# Mutating a minibinder against an actinomycete nitroreductase

The binder covers a mixed surface on this nitroreductase from Actinomycetes: leucine-rich helices, neighbouring strands lined with arginine and lysine, and a loop leading into a short helix. The binder has 66 residues and presents three helices and an extended loop to this surface.

Target sequence: MTGSQEAARRRARTRLLQKYLINPPSKLLTTLGLLRGHIILETTGRRSGKRRRTVLGAQRAGSVLWVVAEQGRHAGYVRNLISQPRVRVRVDGRWHDARATVLDQDDVDARLASFEDQKHVAMVRRFGTSLLTVSIELDGH

Starting binder: SVLEIFQEGIDDYKENGSFEVDEDEFEVLAAYFRPFLKKYFPEIKDEEDFEELTAYIFYFLVLAAA

Co-folded model of the target and the binder:
């Protein structure tokens, strides 16, 4: 790829970002409507020790948040929570301390069928190559 | 830079199905989005709500670009 082609690609991506930012009431409200069924997970980086944040689709069932990692242990957040299972999660507008556990023996198909957000499930099934269940147990709710 | 953080996020998403930002990168994103959020959401007064919105905007912009 030439430098001119790379610059054109960057300009196109910049214009896409600006389009979403220039129309914020309509686009942002649509985006925030999609935030239902998502959480922010904060893990400890296994090499750096720095806090790391990622947005994940999750299904809440009582004190448990169910997550299915699309690429399993290839995902950075999965490797981090294996190293340090004590995590923080923001759900329903609040931060919680929590414990994250990988469940290798979970029935992933049954797990995904339990999700209310079937658009998220469709994305997971379409793009996932190594599906792995992660349970996140919230402290004191 | 913000563009480097976005490009890394896109690359990580394509490779691993997820992407994370560390606390230093998040400060860069928060500074980048702050003028926009202050202009269009002046009612946001809680820094945690501002950070939450920053995280979700970044996440969905990466998904849209990937």
């Amino acid at each position: 790829m030439t430098g001119s082609q790379e610059a054109a690609r960057r300009r196109a991506r910049t214009r896409l970002l600006q389009k979403y930012l220039i129309n914020p009431p309509s686009k942002l409200l649509t985006t925030l409507g999609l935030l239902r069924g998502h959480i922010i997970l904060e893990t400890t980086g296994r090499r750096s020790g720095k806090r790391r944040r990622t947005v994940l689709g999750a299904q809440r069932a009582g004190s448990v948040l169910w997550v299915v990692a699309e690429q399993g242990r290839h995902a950075g957040y999965v490797r981090n929570l294996i190293s340090q299972p004590r995590v923080r999660v923001r759900v329903d507008g609040r931060w919680h301390d929590a414990r994250a556990t990988v469940l290798d023996q979970d029935d992933v198909d049954a797990r995904l069928a339990s999700f209310e957000d079937q658009k998220h499930v469709a994305m997971v099934r379409r793009f996932g190559t190594s599906l792995l269940t992660v349970s996140i147990e919230l402290d004191g709710h | 830079s913000v563009l480097e953080i976005f490009q890394e996020g896109i690359d990580d998403y394509k490779e691993n199905g997820s992407f994370e930002v560390d606390e230093d990168e998040f400060e860069v994103l928060a500074a980048y989005f702050r003028p926009f959020l202050k202009k269009y959401f002046p009612e946001i007064k809680d820094e945690e709500d501002f950070e939450e919105l920053t995280a979700y905007i970044f996440y969905f912009l990466v998904l849209a670009a990937a």

All structures and binding outcomes here are computed, not measured. Each design is built on, and compared with, the best one so far, called the working design.

## E20L

Binder Glu20, in the extended loop, lies against target Arg52, Thr54, Gly76 and Tyr77. It forms a salt bridge with Arg52 and a hydrogen bond to the Tyr77 backbone. Carrying E20L, the binder is predicted to interact far more weakly than the working design.

Leucine touches the same residues but makes neither polar bond. The site probably needs the carboxylate, and filling the space is not enough.

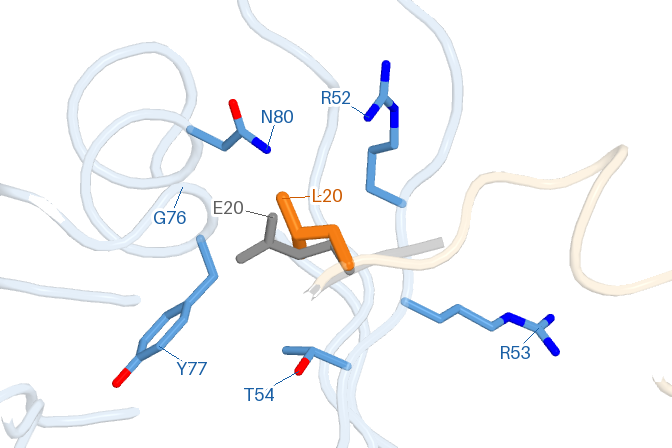
E20L near target Arg52, Thr54, Gly76 and Tyr77, with the old side chain gray, the new one orange and target residues blue. Here and below, any dashes link polar atoms that lie close in one sampled model; the description keeps to bonds found in a majority of the models.

## D22N

Binder Asp22, further along the loop, rests against target Lys50. The D22N variant is modelled as a much worse binder.

Asparagine keeps that contact, so the contacts do not explain the drop. It may come from removing a negative charge beside target Lys50, Arg51 and Arg52.

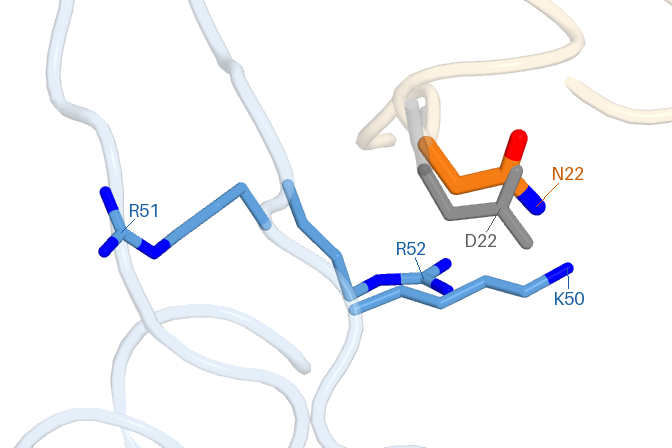
D22N with target Lys50, Arg51 and Arg52.

## G17H

Binder Gly17, at the start of the loop, only grazes target Glu70 and Gln71. Per the model, binding after G17H moves sharply downward.

The variant cannot be placed reliably on the target. Glycine may allow a backbone turn, or a close approach, that histidine does not.

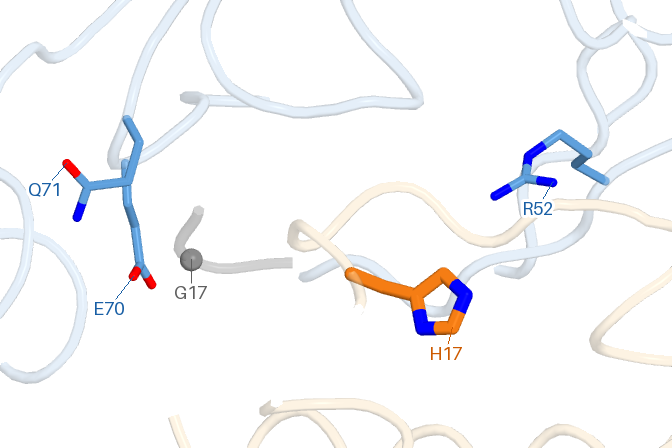
G17H laid onto the earlier design's pose, with target Arg52, Glu70 and Gln71.

## N16E

Binder Asn16 ends the first helix and touches target His74. It would seem that N16E leaves predicted affinity higher, and this becomes the working design.

Glutamate reaches target Ala75 and hydrogen-bonds to the Gly76 backbone. A carboxylate suits the free amide groups at the start of a helix, which may outweigh the contacts lost elsewhere, including binder Phe19's backbone bond to target Thr54.

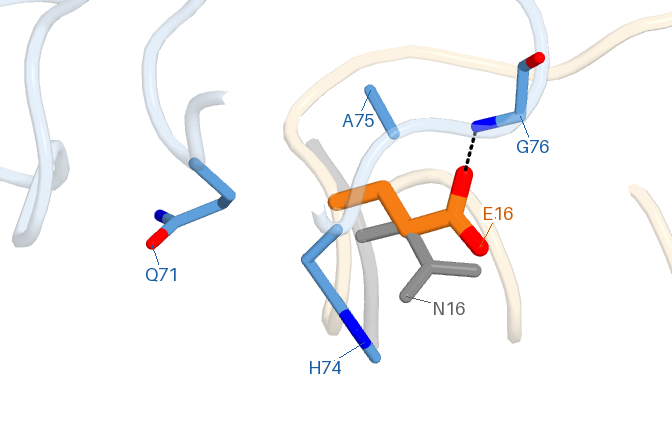
N16E with target Gln71, His74, Ala75 and Gly76.

## Y59H

Binder Tyr59, in the third helix, contacts target His38 and Val55 and hydrogen-bonds to His38. Carrying Y59H, the binder is expected to bind worse than the working design.

Histidine keeps only the Val55 contact. The shorter ring probably cannot reach both partners.

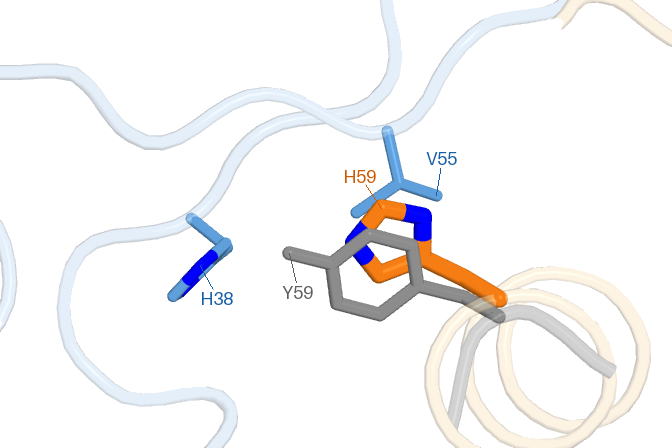
Y59H with target His38 and Val55.

## Q7N

Binder Gln7, in the first helix, hydrogen-bonds to target Arg13 in the starting model but has no lasting contact in the working design. I'd call Q7N neutral for predicted binding.

Asparagine makes no lasting contact either, so there seems little to lose by shortening the side chain. Gln7 stays.

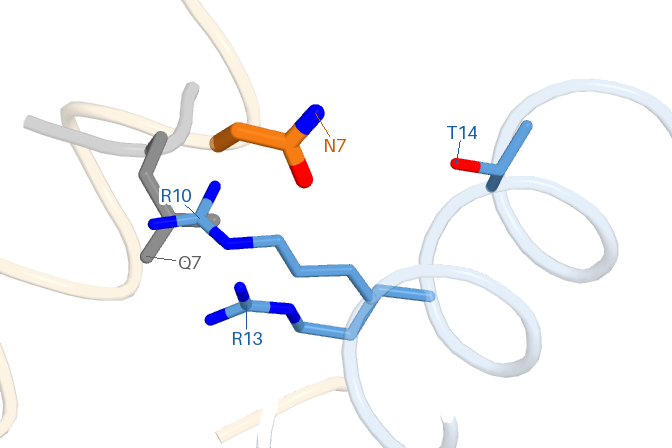
Q7N with target Arg10, Arg13 and Thr14.

## E23L/F36T/E52M

Binder Glu23, opening the second helix, touches target Lys50 and holds Arg51 through backbone hydrogen bonds and a salt bridge. Binder Phe36 lies on target Leu21, while binder Glu52 touches target Ile40 and forms a salt bridge with Arg90. With E23L/F36T/E52M, the computed interaction is far weaker.

The binder's Leu23 and Met52 still reach the target but lose the polar bonds, and its Thr36 only skims target Leu21. The salt bridges from binder Glu20 and Asp24 also disappear. Lost charge pairing is a plausible cause, though no single mutation is isolated.

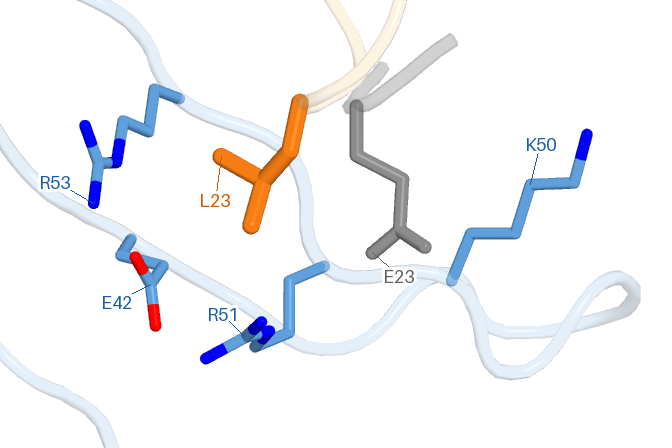
E23L with target Glu42, Lys50, Arg51 and Arg53.

## K14E/V21I/D24P

Binder Lys14 has no persistent target contact. Binder Val21 pairs backbone to backbone with target Arg53, and binder Asp24 forms a salt bridge with target Lys50. The K14E/V21I/D24P variant is predicted to be a much worse binder.

No dependable pose emerges. Proline removes an acid and restricts the backbone, and isoleucine adds bulk to the loop, but any of the mutations could be responsible.

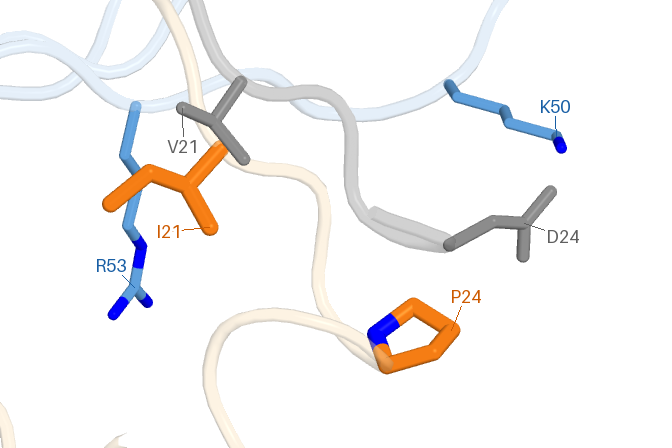
V21I and D24P with target Lys50 and Arg53.

## V21H

Here binder Val21, the backbone partner of target Arg53, changes alone. Modelled binding after V21H moves steeply downward.

Histidine keeps the Arg53 bond, but binder Glu23 loses its hydrogen bonds to target Arg51 and its contact with Lys50. New polar contacts from binder Glu20 and Asp22 do not appear to compensate. Valine may set the shape of the loop so that its neighbours line up with the target strand.

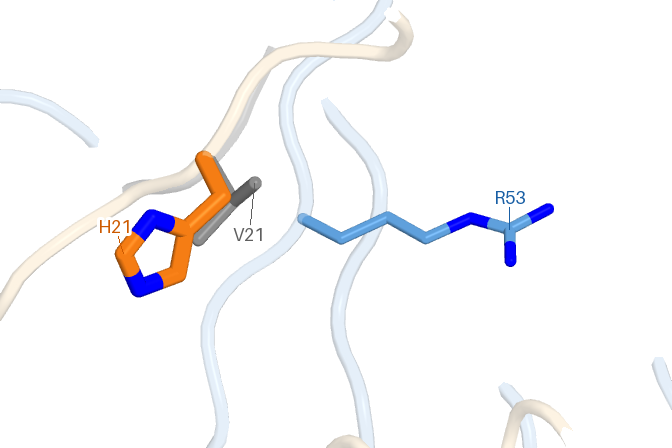
V21H with target Arg53.

## F6Y/Y32F/F60L

Binder Phe6 has no stable contact in the working design, binder Tyr32 brushes target Leu17, and binder Phe60 rests on target Thr31 and Leu34. F6Y/Y32F/F60L appears to leave computed affinity higher, and all three mutations join N16E in the working design.

Binder Tyr6 now meets target Arg13, binder Phe32 meets target Leu21, and binder Leu60 sits among target Thr31, Leu32 and Leu35. Binder Glu15 gains a hydrogen bond to target His74, and the backbone bond to target Thr54 returns. A closer fit to the leucine-rich helices is plausible, but the credit cannot be divided.

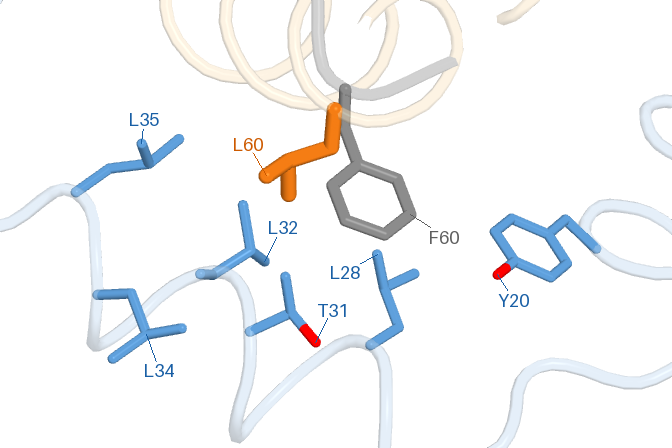
F60L with target Thr31, Leu32, Leu34 and Leu35.

## L3E

Binder Leu3, near the N-terminus, makes only glancing contact with target Thr14 and Leu17. Carrying L3E, the binder is expected to bind like the working design.

Glutamate does not engage the target, and binder Phe36 and Tyr40 lose contact with target Pro24 at no apparent cost. Position 3 looks peripheral, and Leu3 stays.

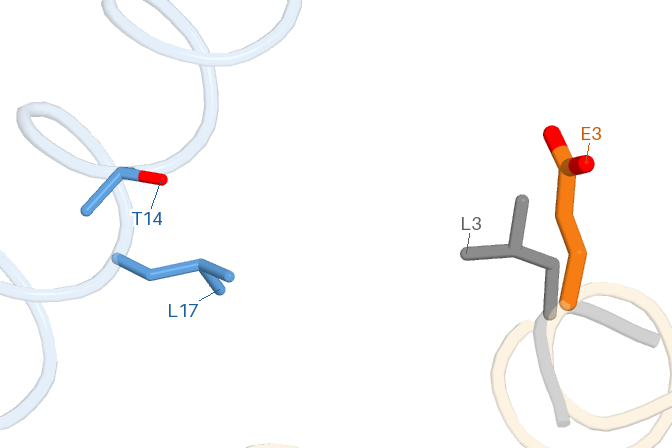
L3E with target Thr14 and Leu17.

## S18A

Binder Ser18, in the loop, sits against target Tyr77. I'd call S18A a draw for modelled binding.

Alanine keeps the contact, which suggests the hydroxyl adds little. The working design retains serine.

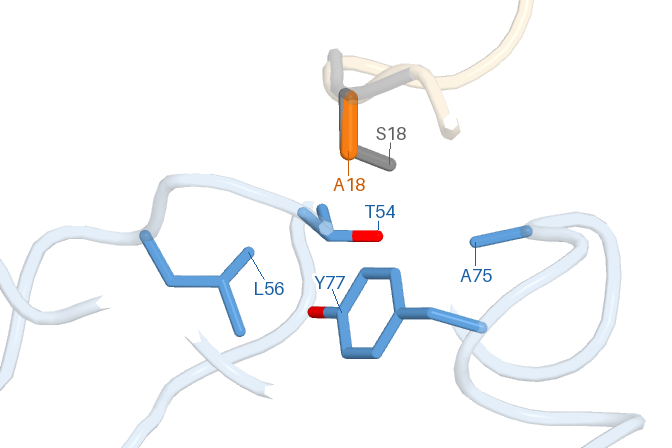
S18A with target Thr54, Leu56, Ala75 and Tyr77.

## E48F/L53F/A64S

In the binder's third helix, Glu48 forms a salt bridge with target Arg90 and touches Trp95, Leu53 meets target Leu32, and Ala64 meets target Leu16. With E48F/L53F/A64S, the predicted interaction is weaker.

Binder Phe48 keeps the Trp95 contact without the salt bridge, Phe53 stays on target Leu32, and Ser64 shifts to target Tyr20. Binder Tyr56 also loses its packing against target His38. Either the lost charge or the added bulk could matter.

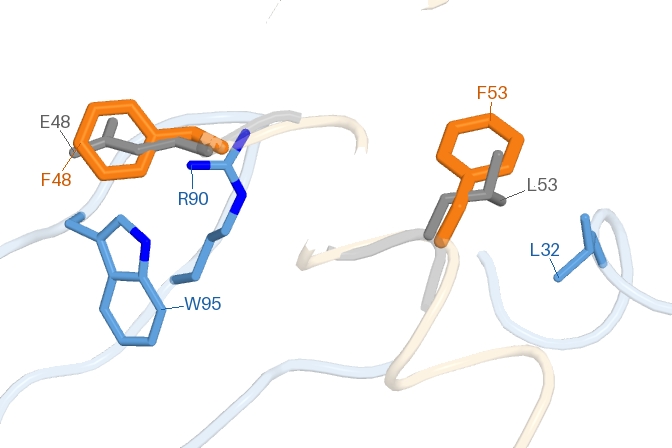
E48F and L53F with target Leu32, Arg90 and Trp95.

## L3M/E15K/E20F

Binder Leu3 lies at the fringe, binder Glu15 hydrogen-bonds to target His74, and binder Glu20 bonds to target Arg52 and the Tyr77 backbone. The L3M/E15K/E20F variant is computed to be a far worse binder.

The binder's Met3 and Lys15 find no regular partner, and its Phe20 touches target Arg52 and Gly76 without polar bonds. Given E20L, losing Glu20 could be enough, though the charge reversal at position 15 may add to it.

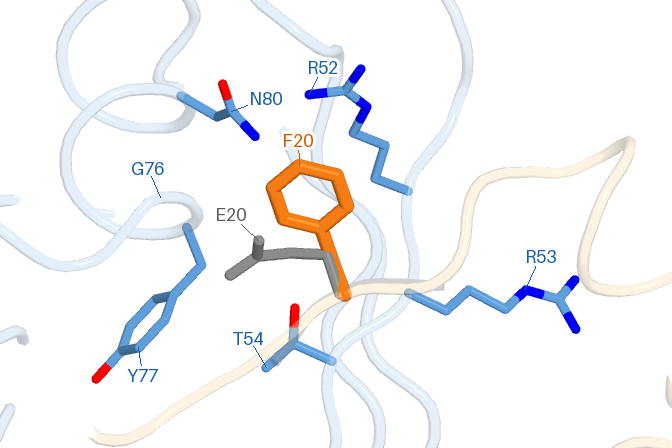
E20F with target Arg52, Gly76 and Tyr77.

## E16A/V21A/F33L

Binder Glu16 touches target His74 and Ala75 and bonds to the Gly76 backbone. Binder Val21 pairs with target Arg53, and binder Phe33 lies on target Leu21. Per the model, binding after E16A/V21A/F33L moves far downward.

The binder's Ala21 and Leu33 keep their predecessors' contacts, but its Ala16 hardly reaches the target and its Glu15 lets go of target His74. This fits a role for Glu16, although the smaller residue at position 21 may also unsettle the loop.

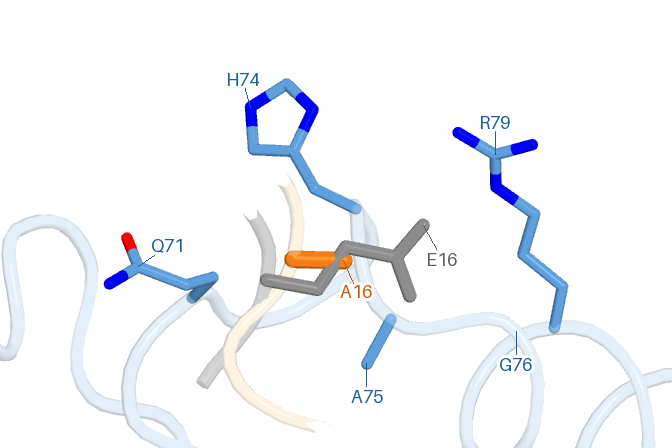
E16A with target Gln71, His74, Ala75 and Gly76.

## G17K/V21D/Y56N

Binder Gly17 skirts target Glu70 and Gln71, and binder Val21 pairs with target Arg53. Binder Tyr56 nestles among target Leu35, His38, Ile40 and Val55 and bonds to the His38 backbone. It would seem that G17K/V21D/Y56N leaves predicted affinity much lower.

The model settles on no trustworthy pose. Single mutations at positions 17 and 21 already cause large predicted losses, so the cost of removing the tyrosine cannot be separated out.

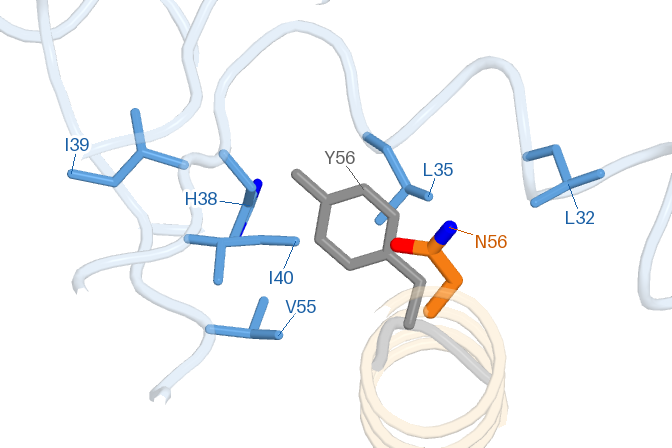
Y56N with target Leu35, His38, Ile40 and Val55.

## L53D

Binder Leu53 makes a hydrophobic contact with target Leu32. Carrying L53D, the binder is predicted to bind worse.

Aspartate holds no target contact, and binder Tyr56 loses its packing against target His38, as it does in the design containing L53F. Leucine probably offers both the greasy surface and the size that suit this spot.

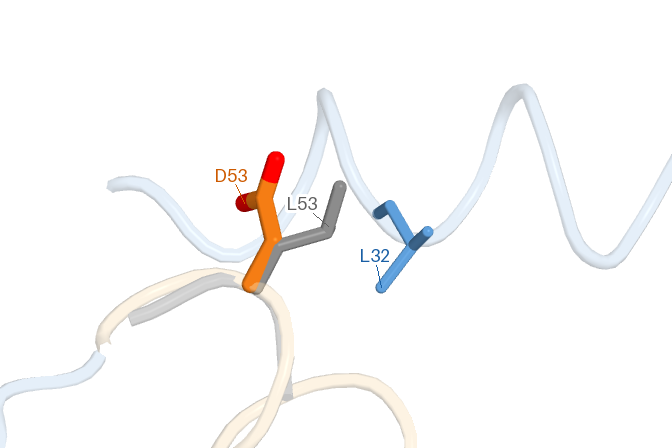
L53D with target Leu32.

## E23A/F26Y/A55E

Binder Glu23 touches target Lys50 and hydrogen-bonds to the Arg51 backbone. Binder Phe26 grazes target Arg53, and binder Ala55 grazes target Ile40 and Val55. I'd call E23A/F26Y/A55E a loser for predicted binding.

Binder Glu55 reaches target Ile40 and Arg53, but the binder's Ala23 loses the hydrogen bonds, its Tyr26 has no firm contact, and its Glu15 releases target His74. Losing the grip on target Arg51 is a likely contributor, though it is not isolated.

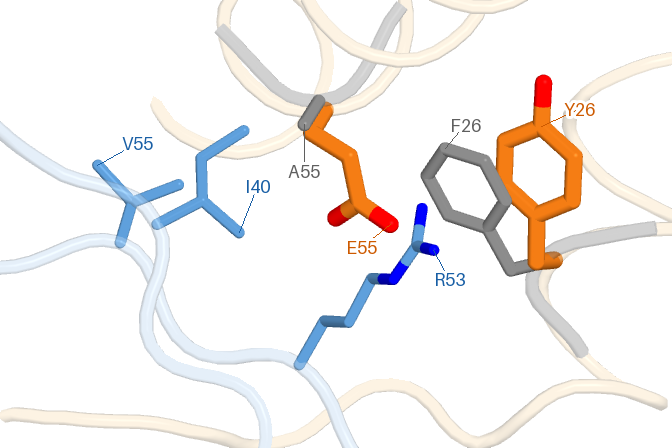
A55E and F26Y with target Ile40, Arg53 and Val55.

## D24G/F33R/L61V

Binder Asp24 forms a salt bridge with target Lys50, binder Phe33 lies on target Leu21, and binder Leu61 spans target Leu17 and Tyr20. With D24G/F33R/L61V, the modelled interaction is far weaker.

The binder's Gly24 loses the salt bridge, its Arg33 trades packing for a hydrogen bond to the target Leu21 backbone, and its Val61 reaches only target Tyr20. The binder's N-terminus gains contacts while Glu15 and Glu16 leave target His74. This suggests a shifted fit, for which no one mutation can be blamed.

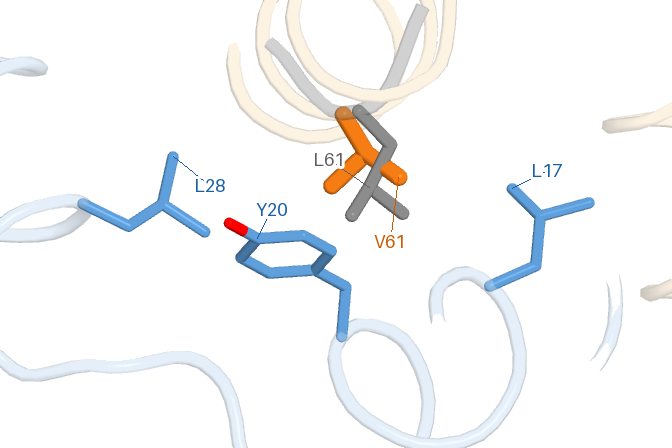
L61V with target Leu17, Tyr20 and Leu28.

## The final design

The best design overall carries F6Y/N16E/Y32F/F60L. It is predicted to bind far better than the starting binder, and its interface is modelled with confidence.

Final binder: SVLEIYQEGIDDYKEEGSFEVDEDEFEVLAAFFRPFLKKYFPEIKDEEDFEELTAYIFYLLVLAAA

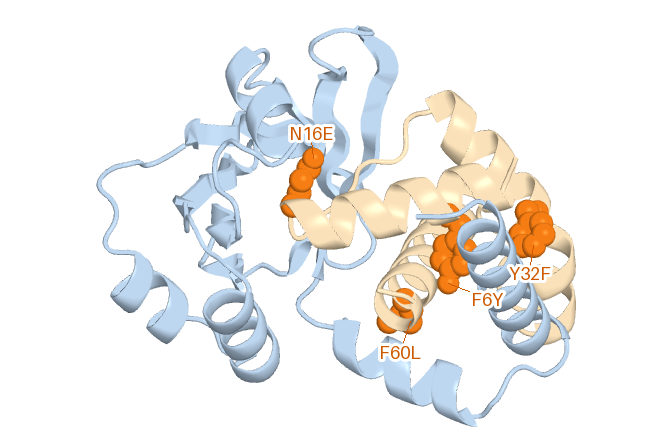
The final complex, with the target pale blue, the binder pale orange and side chains that differ from the start as orange spheres.

## What this target wants

The predictions favor an acidic loop running along the target's basic strand, from Lys50 to Thr54. Single mutations support binder Glu20 and Asp22, along with Gly17 and Val21, which probably shape the loop. They also favor binder Glu16 at the backbone of target Gly76. Binder Glu23 and Asp24 along the strand, Glu15 at target His74, and Glu48 and Glu52 at target Arg90 look useful too, but change only in combinations.

Against the target's helices, the predictions favor hydrophobic side chains: binder Phe32, Phe33 and Phe36 around target Leu21, binder Leu53 and Leu60 by target Leu32, and binder Leu61 on target Leu17 and Tyr20. Binder Tyr56 and Tyr59 supply rings beside target His38 and Val55. Of these, only Leu53 and Tyr59 are tested alone. Binder positions 3, 7 and 18 tolerate the single changes tried.

The changes to avoid, on these predictions, are neutralising the loop's acids, replacing Gly17 or Val21, shortening Tyr59 and putting charge against the leucine-rich patch.